# Side-chain recognition between a minibinder and a Halomonadaceae peptidase-domain protein

The target is a Peptidase S24/S26A/S26B/S26C domain-containing protein from Halomonadaceae.

Target sequence: MRVNYLGPAMLGIKHPALEGYDLSGFPPSCYVVEVSEEAGVNGPLMEGDLLVVDEQKPAGHADLVVVDLEGEQRLFKSHRIGGRLRLMPTVGPKESLWARRSDLRGVVVSQARRYGW

Starting minibinder sequence: GLLDVVTEQELREFLYYMRDLAEAARRGIRAGATEEDLRRYRRMGEEFFDDFMAFARRKLREARAAAQ

Predicted structure:
């Protein structure tokens, strides 16, 4: 599932899904992304969802993580096996990956979605 | 044996992945997953199981070496 970078959380983001949200309390390590690829009607994440990502939080078991793959930022769910992390795709039966620390861009710590559309 | 070196937390983490995978497969089936998609879900599970077993075997070898 692909995401688009919107900017640092603490500087505020002009977006309809964030109307009324105060992002100034997030640390400088946090940034916002928008889900740009729909997971279908049965997926847990939807296109247009906004995610606050902490780039300094170490990824652990059962985290939702942003990963840079060939210049695209994508979401995976991380699963621990001993000292290693296995990344499971968030949508569809796509190939799982071993996490490479150089590819990790942070852990999702908050989500916002505008309902009523 | 292998059960003596794998912690309960490590086993819970393994079982969590398998549960997550089963739920993803169930959602895929509801969305019209192809036979190829189902084979991919099976391969994901087989690969994770093999990786967990390799981890457990490595832990056992390390434990035996430390006892020497």
């Amino acid at each position: 599932m692909r995401v688009n970078y919107l900017g640092p959380a603490m500087l505020g983001i002009k977006h309809p899904a964030l109307e009324g949200y105060d992002l100034s309390g997030f640390p400088p390590s946090c940034y916002v992304v928008e889900v740009s690829e729909e997971a279908g009607v049965n997926g847990p994440l939807m296109e247009g969802d906004l995610l606050v990502v902490d780039e300094q939080k170490p990824a652990g078991h059962a985290d939702l993580v942003v990963v840079d793959l060939e210049g695209e930022q994508r979401l995976f769910k991380s699963h621990r096996i001993g000292g290693r992390l296995r990344l499971m795709p968030t949508v569809g039966p796509k190939e799982s990956l071993w996490a490479r620390r150089s590819d990790l861009r942070g852990v999702v710590v908050s989500q916002a979605r505008r309902y009523g559309w | 044996g292998l059960l003596d070196v794998v912690t309960e937390q490590e086993l819970r983490e393994f079982l969590y992945y398998m549960r997550d995978l089963a739920e993803a497969a169930r959602r895929g089936i509801r969305a019209g997953a192809t036979e190829e998609d189902l084979r991919r879900y099976r391969r994901m599970g087989e690969e994770f199981f093999d990786d967990f077993m390799a981890f457990a075997r490595r832990k056992l070898r390390e434990a035996r070496a430390a006892a020497q």

All structures here are computed, and the effect of each mutation is deduced from how a predictive model rates the interface, with nothing measured.

## Helix 1 beside target H61 and H79

The first step, Y17K in the binder, is predicted to diminish binding severely. In the starting design, which serves as the reference until a variant surpasses it, Y17 lies against target H79 and M88. With lysine there, the binder can no longer be placed reliably. A flexible, charged chain is probably a poor substitute for a ring resting on histidine and methionine, and Y17 stays.

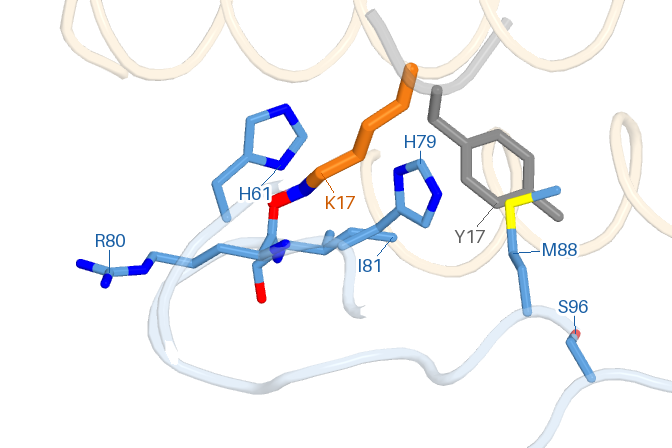
Binder mutation Y17K, with the old side chain in gray, the new one in orange and target residues, including H79 and M88, in blue. Only one of the repeated predictions is pictured each time, with dashes for its possible hydrogen bonds; the text follows the consensus of the predictions, so the two can differ.

Next door, Y16D is predicted to boost binding greatly. The tyrosine touches target H61 and A62 and hydrogen-bonds to target K77, whereas the aspartate trades all of this for a hydrogen bond to H61. A small, negatively charged group plausibly suits this histidine- and lysine-bearing surface better than a bulky ring does. The D16 variant becomes the reference.

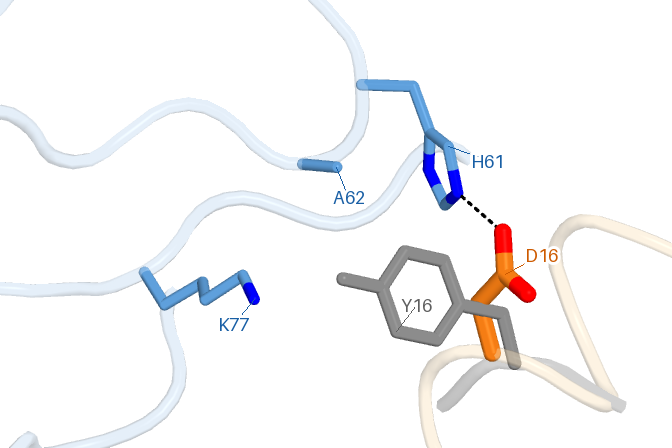
Binder mutation Y16D beside target H61, A62 and K77.

## Along the target loop from P89 to K94

With R40W, on binder helix 2, the modelled interface deteriorates sharply. Arginine touches only target P93, while tryptophan spreads over P89, V91, G92 and P93 and hydrogen-bonds to the backbone of K94. Elsewhere, however, binder D20, D37 and Y41 lose their respective contacts with target M88, P93 and G92. The large ring may gain its contacts by unseating the rest of the binder, and R40 is retained.

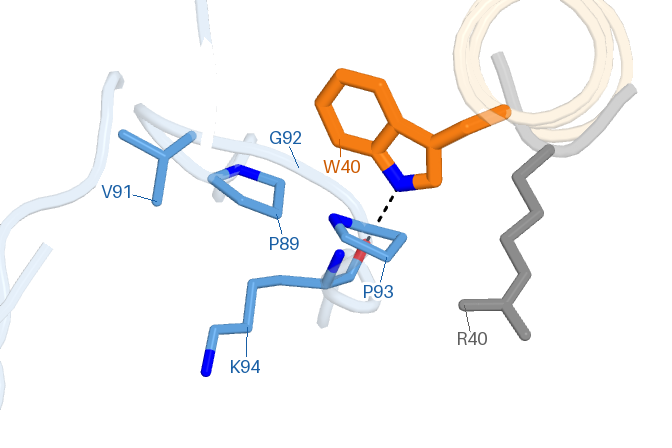
Binder mutation R40W with target P89, V91, G92, P93 and K94.

On helix 1, A24L is predicted to improve binding. Alanine only grazes target M88, but leucine reaches far enough to rest on both M88 and V91. This hydrophobic pairing apparently outweighs the loss of a salt bridge between binder E13 and target R80. L24 joins D16 in the reference.

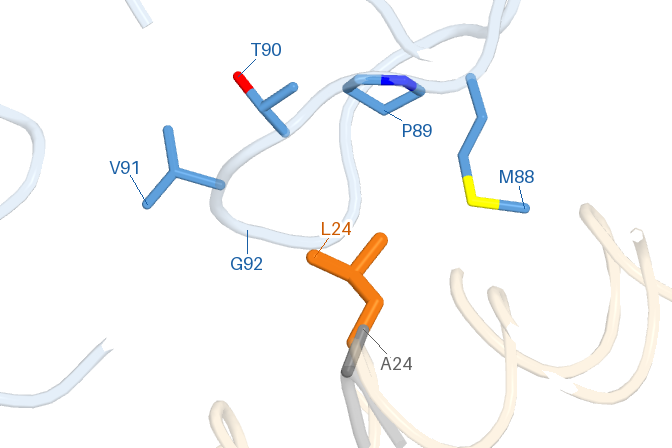
Binder mutation A24L along the target segment from M88 to G92.

## The polar patch at target H61 and R80

Predicted affinity is lower after E13I. Glutamate and isoleucine both lie against target H61 and R80, so the contacts alone do not explain the difference. An acid may be preferred near these residues even without a salt bridge, or the β-branched isoleucine may sit less comfortably in the helix. The reference keeps E13.

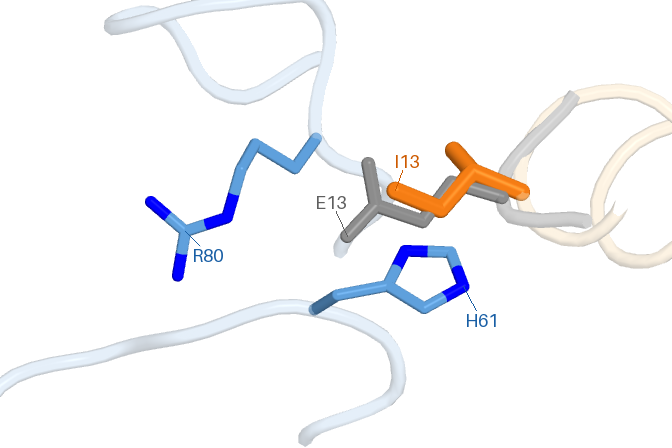
Binder mutation E13I next to target H61 and R80.

The following step, D16N, is predicted to impair binding. Asparagine still hydrogen-bonds to target H61 and also packs against it. Since the amide is nearly the same size as the carboxylate it replaces, the comparison suggests that the negative charge matters beyond the hydrogen bond itself. D16 remains.

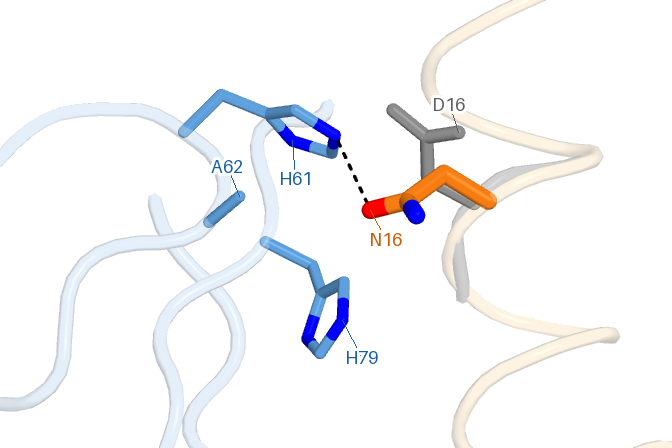
Binder mutation D16N with target H61, A62 and H79.

## Helix 2 over target I81 and W98

F52I is predicted to be deleterious. Binder F52 only brushes target I81, and isoleucine makes no lasting contact with the target. The larger changes occur elsewhere: binder F14 gains target I81 and binder Y17 gains target R86 and S96, while binder E47 loses its salt bridge to R86 and binder F48 leaves target H79 and R86. F52, which is kept, may therefore help to position its neighbours.

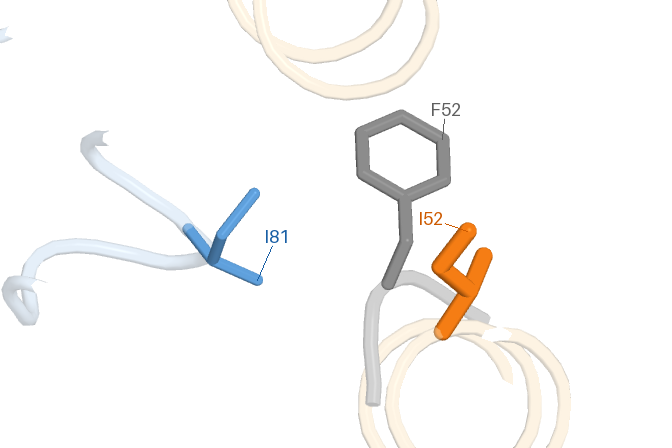
Binder mutation F52I near target I81.

The modelled interface deteriorates with D51Y. Aspartate rests against target W98, and tyrosine extends that contact to I81. At the same time, the salt bridge from binder E47 to target R86 breaks, and binder F48 and F55 lose target H79 and I81, respectively. The added packing seems not to repay these losses, and the mutation is dropped.

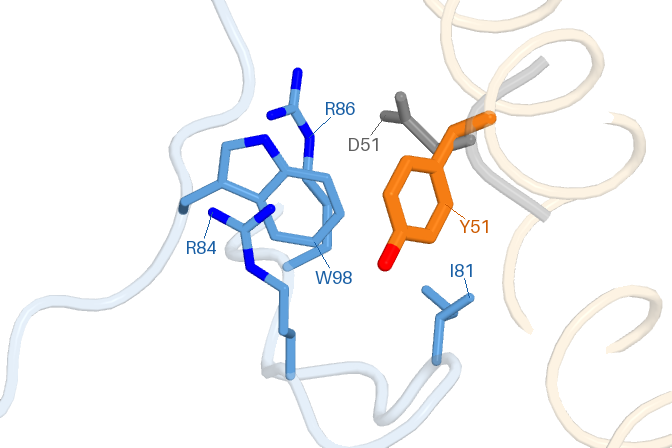
Binder mutation D51Y among target I81, R84, R86 and W98.

## The helical turn facing target H61

D16P is predicted to impair binding heavily. Proline touches target H61 but cannot supply the aspartate's hydrogen bond or charge. It also lacks a backbone amide hydrogen and probably strains helix 1, which would explain why it costs more than asparagine. A new contact from binder L24 to target T90 and a salt bridge from binder D51 to target R86 do not compensate, so D16 stays.

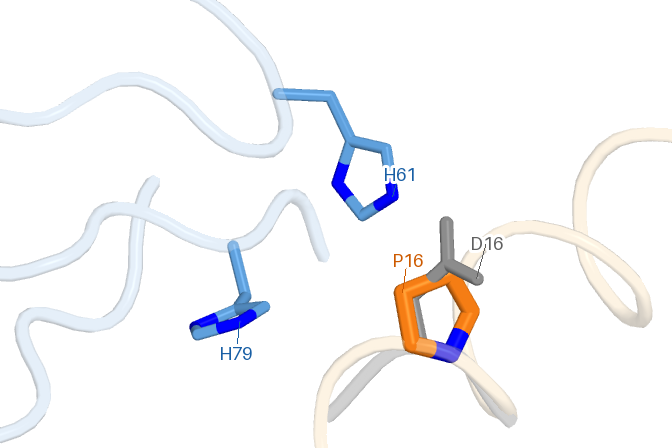
Binder mutation D16P beside target H61 and H79.

## Helix 2 from target P89 to W98

M44F is predicted to be neutral. Methionine lies on target P89 and P93, and phenylalanine preserves both contacts while also reaching S96. Either hydrophobic side chain appears to cover the two prolines adequately, and the reference retains M44.

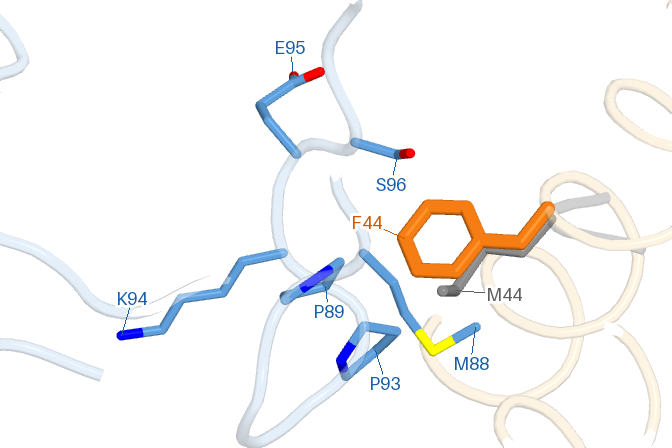
Binder mutation M44F with nearby target residues, including P89, P93 and S96.

Predicted affinity is essentially unchanged by D51M. Like aspartate, methionine touches target W98, and it adds R86, while binder F48 and F55 lose target H79 and I81. Those same losses accompany D51Y, which hints that the broken E47 salt bridge is the more important cost of tyrosine. Methionine is not carried forward.

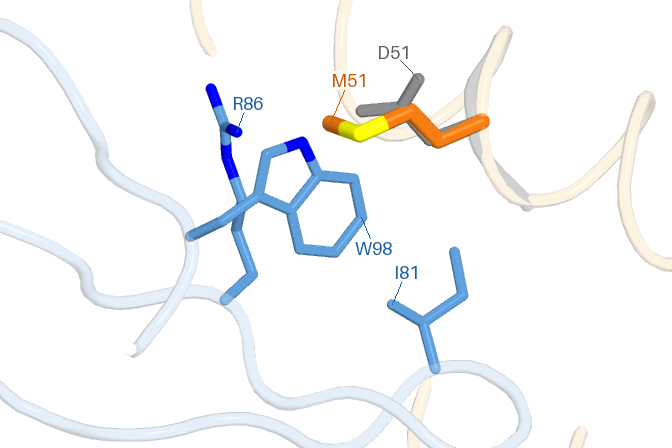
Binder mutation D51M facing target I81, R86 and W98.

## Helix 1 at target K77 and H79

D20S is predicted to diminish binding. Binder D20 forms a salt bridge with target K77, hydrogen-bonds to H79 and lies against H79 and M88. Serine holds on to M88, but it offers K77 only an uncharged hydrogen-bonding partner and no longer engages H79. The weaker polar network is the likely cause, and D20 is kept.

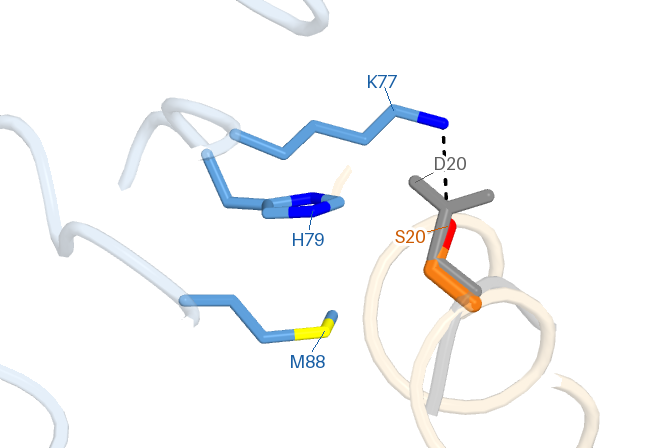
Binder mutation D20S with target K77, H79 and M88.

At the same position, D20Q is predicted to be deleterious. Glutamine still touches target H79 and M88, and binder L21 gains a contact with M88, but both the salt bridge and the hydrogen bond disappear. Taken with serine, this suggests that the site calls for a carboxylate and that polarity alone is insufficient. The reference is unchanged.

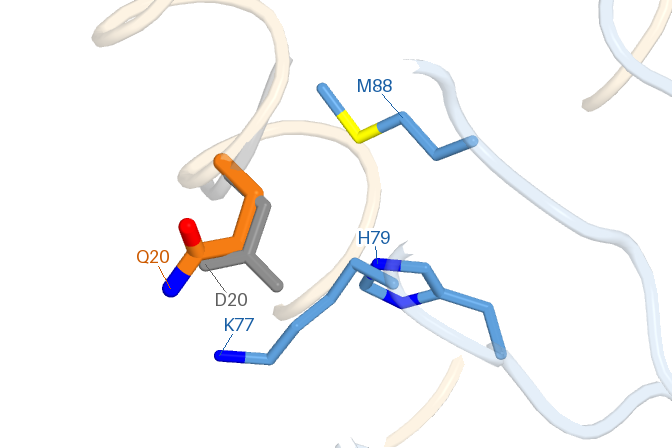
Binder mutation D20Q beside target K77, H79 and M88.

## Across the target strands bearing H79, I81 and R86

The modelled interface holds steady with D51A. Alanine still touches target W98, as aspartate does. Binder Y17 and R40 gain hydrogen bonds to target S96 and the P93 backbone, respectively, while binder M44 slips off P93. The carboxylate at position 51 thus seems dispensable, although removing it brings no advantage and D51 stays.

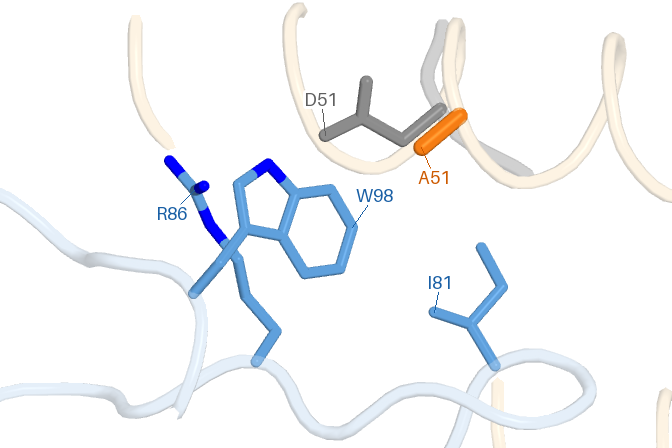
Binder mutation D51A near target I81, R86 and W98.

D51F is predicted to be neutral and is not adopted. The ring adds target R86 to the existing W98 contact, and binder F52 settles onto target I81, while binder F48 and F55 lose the same contacts as with methionine. Aromatic bulk alone therefore cannot account for the tyrosine result. Of the replacements at this position, only tyrosine breaks the bridge between binder E47 and target R86, perhaps because its hydroxyl changes how the ring sits.

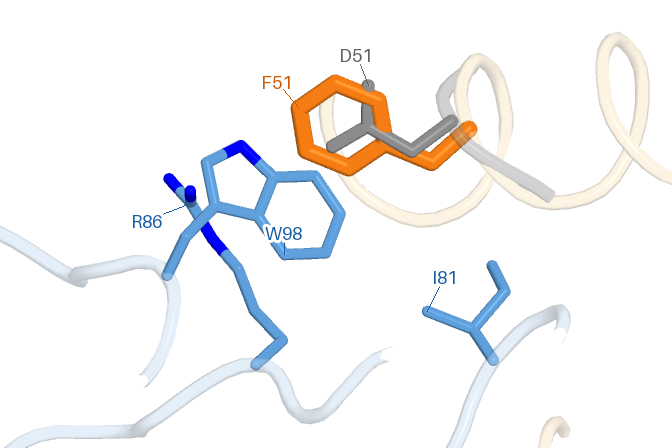
Binder mutation D51F with target I81, R86 and W98.

Y17F leaves predicted affinity about where it is. Both rings rest on target H79 and M88, and a new salt bridge from binder D51 to target R86 brings no net benefit. Set beside the lysine result, this implies that the ring matters at position 17 and the hydroxyl is optional. Y17 remains in the reference.

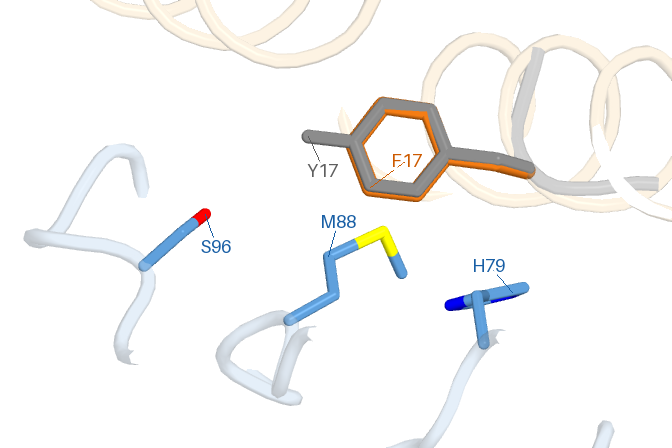
Binder mutation Y17F next to target H79, M88 and S96.

F52Y is predicted to have no appreciable effect on binding. Tyrosine, like phenylalanine, makes only glancing contact with target I81. That it is tolerated where isoleucine is not fits a supporting role for an aromatic ring here. The reference keeps F52.

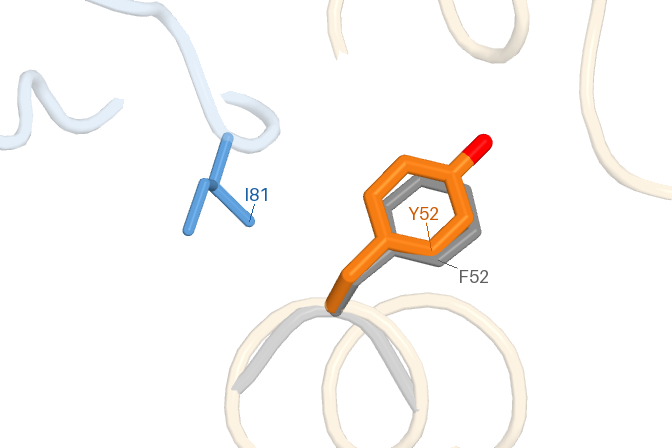
Binder mutation F52Y beside target I81.

## The interface as a whole

The best design of the series carries Y16D and A24L, and its predicted affinity is far higher than that of the starting design. Its interface is modelled with confidence and also includes a contact between binder R27 and target P44.

Final minibinder sequence: GLLDVVTEQELREFLDYMRDLAELARRGIRAGATEEDLRRYRRMGEEFFDDFMAFARRKLREARAAAQ

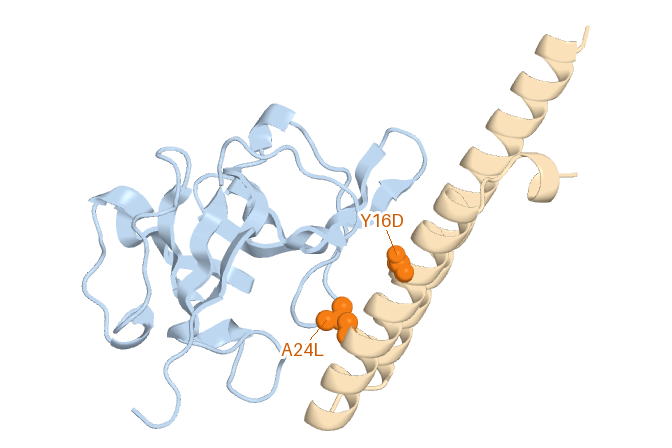
The final complex, with the target in pale blue, the binder in pale orange and the side chains introduced by Y16D and A24L as orange spheres.

On binder helix 1, the predictions favor acidic side chains facing the target's histidines and basic residues: glutamate at 13 near H61 and R80, aspartate at 16 for H61, and aspartate at 20 for K77 and H79. Beside these they favor nonpolar cover, with an aromatic ring at binder position 17 over target H79 and M88, and leucine at 24 over target M88 and V91.

On helix 2, methionine or phenylalanine at 44 suits the target's loop prolines, and an aromatic residue is preferred at 52. Position 51 accepts aspartate, alanine, methionine or phenylalanine. The salt bridge from binder E47 to target R86 appears worth preserving, although the evidence is indirect. Binder D37, Y41, F48 and F55 also line the interface, but their preferences are untested.

The predictions argue against removing the acids at 13, 16 and 20, especially for tyrosine or proline at 16. They also disfavor lysine at 17, tryptophan at 40, tyrosine at 51 and isoleucine at 52. Extra contacts alone are a poor guide for this target, where the favored side chains match the local charge and shape while leaving the rest of the binder well seated.